Student: What is the target, and where is its binding site?

Tutor: It is a BLUF domain-containing protein from Azospirillum. The site includes an arginine-bearing helix and a stretch near the C-terminus that mixes basic and hydrophobic residues. All structures and binding changes here are computational predictions, not observations.

Student: The target sequence is: MLQIVFRSQLTKLLSYTDIQKLCLASARNNRKAGVTGFMVECGGVFLEAIEGETREVDETFSRIRHDTRHDQMEIVYSENGLDRRRFGAWSMNVMFLDDDVFWQTVFGTGFSCDELLSSRALEPAFALGLLAMAYQYACTQAKVEPPPAGARPGRIPRIGHMLRR

The starting minibinder, our initial template, is: MTSEEKFSNAVFALQDILRKSAKGKFKSDEELKEALKKAFEKAREDGLTDDNIDEIYYYLRFLMDPRVFKVFAKAALEVYPDQAQ

Evaluate p.Gln15Ala with p.Tyr58Ala: better binder, worse binder, or equivalent?

Tutor: A far worse binder, by prediction. In the template, binder Gln15 only grazes target Gln20, whereas Tyr58 lies against target Arg31, Gly154 and Ile156 and hydrogen-bonds to that glycine's backbone. The variant has no reliable pose. Losing the ring is the likelier cause, though the replacements are not separated.

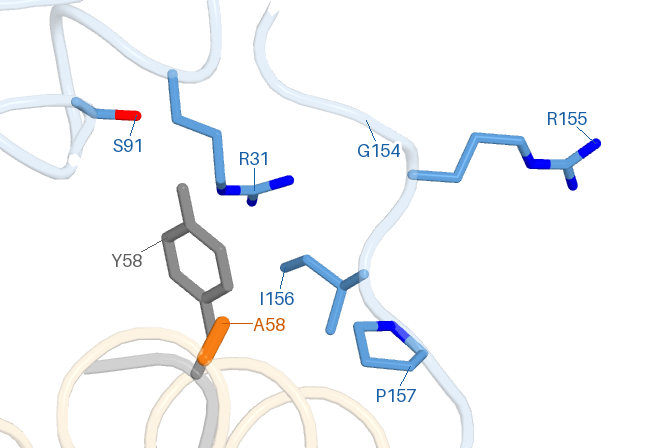
The p.Tyr58Ala site, with the old side chain gray, the new one orange, and target residues including Arg31, Gly154 and Ile156 blue. Throughout, dashed lines are the polar contacts of just the one model drawn; the text follows the consensus of the predictions, so the two can differ.

Student: How's binding affected by p.Asp54Phe?

Tutor: Very negatively, the model predicts. Binder Asp54, in helix 3, forms a salt bridge with target Arg158 and a hydrogen bond to the backbone of target Ile159. Phenylalanine's side chain can do neither, which may explain why no convincing complex emerges.

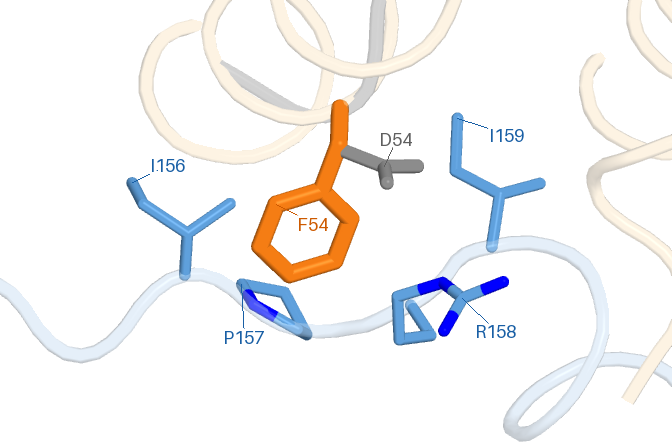
The p.Asp54Phe variant laid onto the template's pose, beside target Arg158 and Ile159.

Student: Categorise p.Ile56Met with p.Asp82Glu: affinity-enhancing, affinity-reducing, or affinity-neutral.

Tutor: Predicted to be affinity-enhancing, so this becomes the template. Binder position 56 has no lasting target contact before or after. Loop position 82 goes from brushing target Arg158 to hydrogen-bonding it through the binder's backbone. Elsewhere, binder Asp51 gains a salt bridge to that arginine, while Asn9 and Tyr59 gain hydrogen bonds to target Lys21 and Ser91, respectively. Neither replacement can take sole credit.

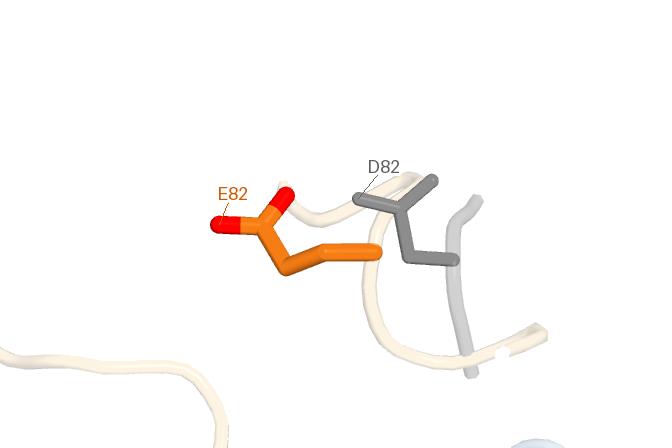
The p.Asp82Glu site, with no target residue near enough to draw.

Student: Can you tell me whether binding gets worse or better with p.Glu55Trp and p.Tyr57Phe?

Tutor: Much worse, the prediction says, with no dependable pose. Binder Glu55 pairs with target Arg28 and touches target Ile156; Tyr57 rests on target Pro157, Ile159 and Met162. Phenylalanine preserves the ring, so exchanging the acid for bulky tryptophan is the stronger suspect, although the missing hydroxyl could matter too.

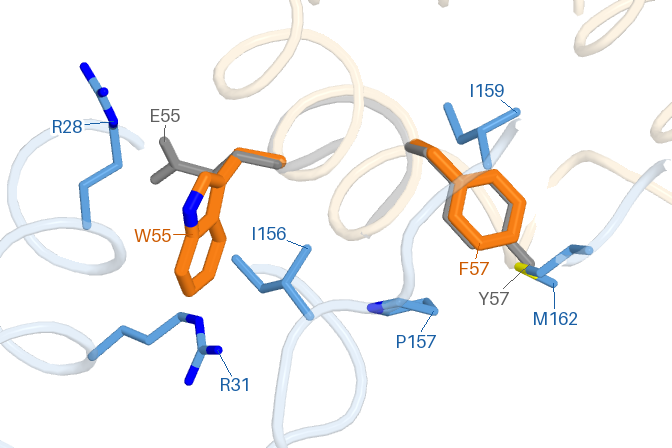
The p.Glu55Trp and p.Tyr57Phe variant overlaid on the template's pose, near target Arg28, Ile156, Pro157 and Met162.

Student: Is p.Leu77Val a better, worse or equivalent binder?

Tutor: About equivalent in the model, so the template stays. Either side chain, in binder helix 4, only skims target Gly160 and Leu163. Binder Phe69 and Lys70 lose contact with target Ile159 and Leu163, respectively, apparently at little cost.

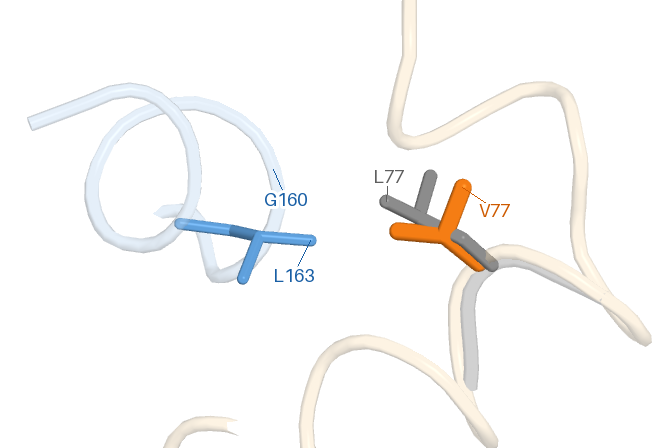
The p.Leu77Val site with target Gly160 and Leu163.

Student: How's binding affected by p.Gln85Asn?

Tutor: It isn't, really, as computed, and the replacement is not kept. The binder's terminal residue hydrogen-bonds to target His161 through its backbone either way, so shortening the side chain plausibly changes little.

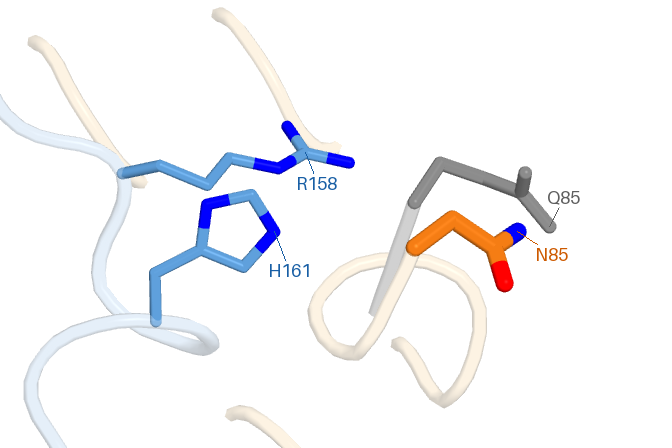
The p.Gln85Asn site with target Arg158 and His161.

Student: Categorise p.Gln83Asn together with p.Gln85Asn.

Tutor: Affinity-enhancing, by prediction, and both enter the template. Binder Gln83 leans on target Arg158 and bonds to the backbone of target Ile159 and Gly160. Asn83 gives up the isoleucine bond, but the backbones of both new asparagines now hydrogen-bond to the arginine. Binder Ile53 and Leu77 also settle against target Ile159 and Gly160. Since p.Gln85Asn alone is neutral, the gain probably needs Asn83, by itself or in partnership.

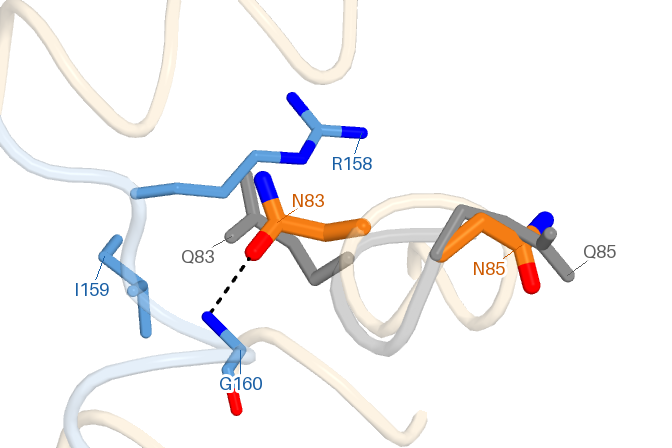
The p.Gln83Asn and p.Gln85Asn sites with target Arg158, Ile159 and Gly160.

Student: Does binding get worse or better with p.Asp54Tyr?

Tutor: Far worse, the model suggests. The tyrosine touches target Pro157 and Met162, but the salt bridge to target Arg158 and the bond to target Ile159 disappear. As with phenylalanine, an aromatic ring seems a poor substitute for those polar links.

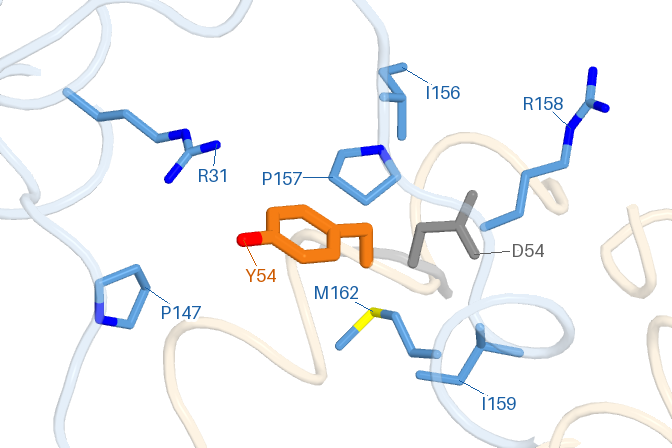
The p.Asp54Tyr site with target Pro157, Arg158, Ile159 and Met162.

Student: Evaluate p.Glu4Met: better, worse, or equivalent?

Tutor: A worse binder, as modelled. Glu4, in binder helix 1, touches target Ala25, and methionine additionally reaches target Leu24 and Arg28. However, binder Ser8 and Asn9 lose their hold on target Lys21. That loss, or removing an acid near a basic surface, may outweigh the added packing.

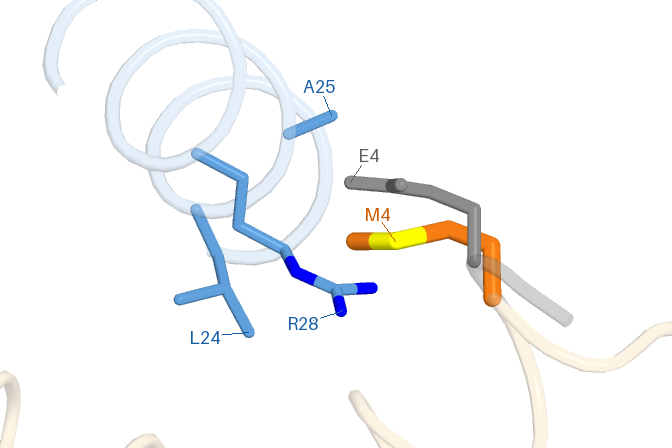
The p.Glu4Met site with target Leu24, Ala25 and Arg28.

Student: How's binding affected by p.Gln15Met with p.Glu55His?

Tutor: Very negatively in the prediction, which finds no trustworthy pose. Binder Gln15 hardly meets target Gln20, while Glu55 forms the salt bridge to target Arg28. Histidine lacks the negative charge, as tryptophan does. That suggests the acid matters, though both variants carry a second replacement.

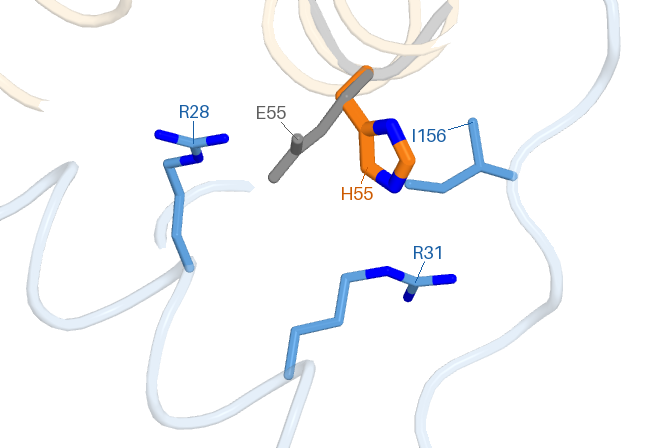
The p.Glu55His replacement overlaid on the template's pose, near target Arg28, Arg31 and Ile156.

Student: Which category fits p.Val11Ser with p.Asp54Glu?

Tutor: Strongly affinity-reducing, as computed, and the pose is uncertain. Binder Val11 makes a hydrophobic contact with target Leu24, for which serine is poorly suited. Glutamate keeps Asp54's charge but may be too long to engage both target Arg158 and the neighbouring backbone. Either replacement, or both, could be responsible.

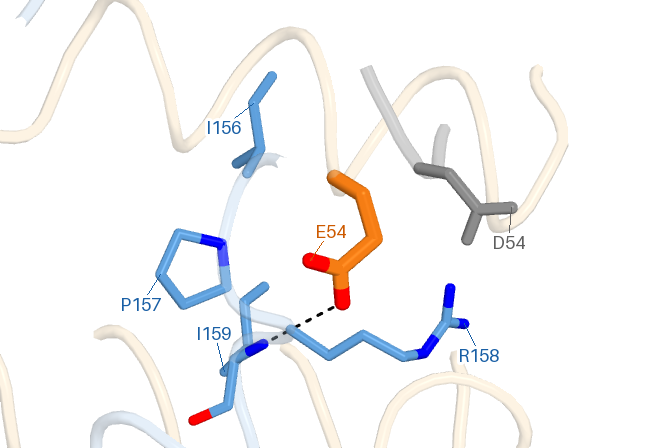
The p.Asp54Glu site with target Pro157, Arg158 and Ile159.

Student: Can you tell me whether p.Phe69Val makes binding worse or better?

Tutor: Much worse is the expectation. Phe69, in binder helix 4, sits against target Met162, and with valine the binder cannot be placed reliably. The smaller, branched side chain may fall short of the methionine or support the binder's fold less well.

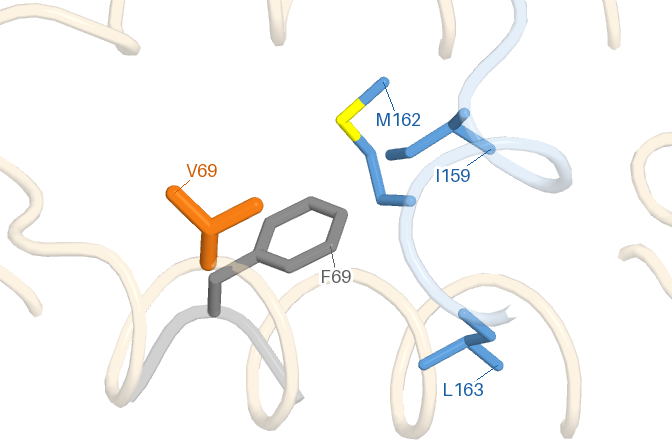
The p.Phe69Val site with target Ile159, Met162 and Leu163.

Student: Evaluate p.Met64Asn.

Tutor: A better binder, by prediction, and the new template. Met64, in a binder loop, has no persistent target contact, whereas asparagine rests against target Lys143. Binder Tyr58 gains a hydrogen bond to target Ser91 and packing against target Gly154, and Tyr59 reaches target Ala27. Helix 1 sheds some contacts, so the benefit may come from better seating of helix 3.

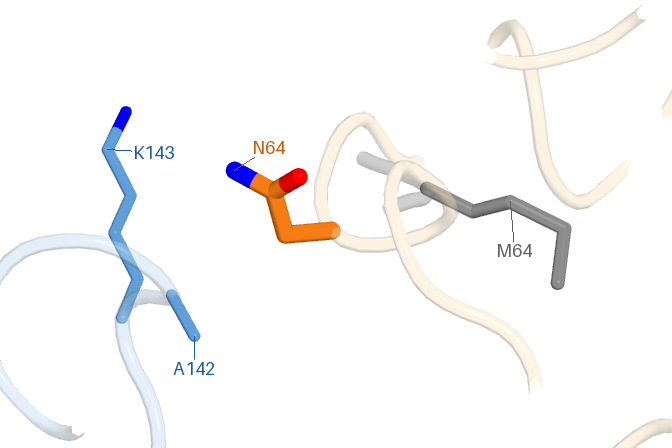
The p.Met64Asn site, with the old binder laid onto the new pose, beside target Ala142 and Lys143.

Student: How's binding affected by p.Asn64Arg with p.Asn83Leu?

Tutor: Very negatively, according to the model. Binder Arg64 leaves target Lys143 and merely brushes target Val144, perhaps through charge repulsion. Binder Leu83 has a backbone bond to target Gly160 but loses asparagine's contacts with target Arg158. Their shares of the damage cannot be separated.

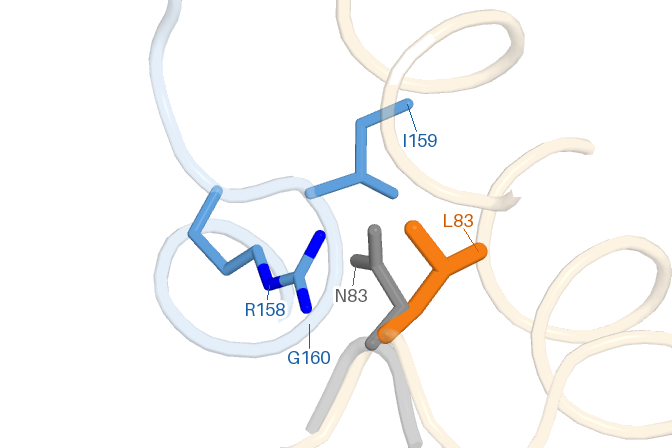
The p.Asn83Leu site with target Arg158, Ile159 and Gly160.

Student: Categorise p.Tyr58Glu: enhancing, reducing, or neutral.

Tutor: Predicted to be sharply affinity-reducing. Binder Tyr58 covers target Arg31, Gly154 and Ile156 and bonds to target Ser91; glutamate only grazes target Pro157. Even beside an arginine, this position seems to need the ring more than a charge, consistent with the alanine-containing variant.

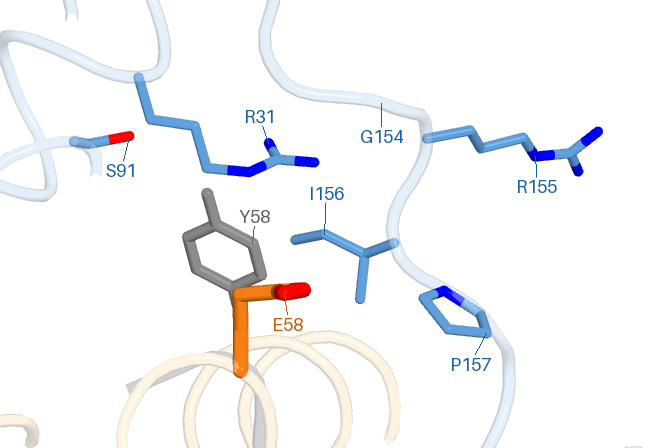
The p.Tyr58Glu site with target Arg31, Ser91, Gly154, Ile156 and Pro157.

Student: Which design is best overall?

Tutor: The one carrying p.Ile56Met, p.Met64Asn, p.Asp82Glu, p.Gln83Asn and p.Gln85Asn. Its predicted binding is far better than the starting design's, and its interface is modelled with confidence. Its sequence is: MTSEEKFSNAVFALQDILRKSAKGKFKSDEELKEALKKAFEKAREDGLTDDNIDEMYYYLRFLNDPRVFKVFAKAALEVYPENAN

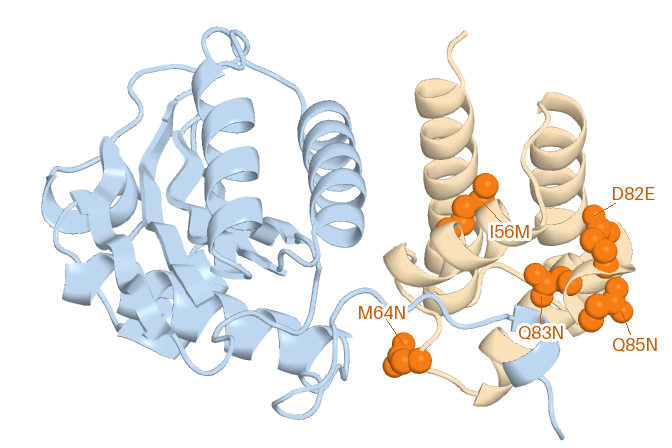
The whole final complex, with the target pale blue, the binder pale orange, and side chains that differ from the start as orange spheres.

Student: What does this target want from a binder?

Tutor: The predictions favor an acidic, aromatic helix 3: Asp54 for target Arg158 and the adjacent backbone, probably Glu55 for target Arg28, and Tyr58 across target Arg31 and Ile156. Binder Asp50 and Asp51 add salt bridges to target Arg158, while Tyr57 and Tyr59 add packing. Hydrophobic side chains flank this core, with binder Phe69 on target Met162, and Val11 and Phe12 on target Leu24.

In the binder's loops, they favor asparagine at 64 and 83, with the tail's backbone bonding to target Arg158 and His161. They disfavor aromatics at 54, glutamate at 58, valine at 69, methionine at 4 and, less certainly, removing the acid at 55.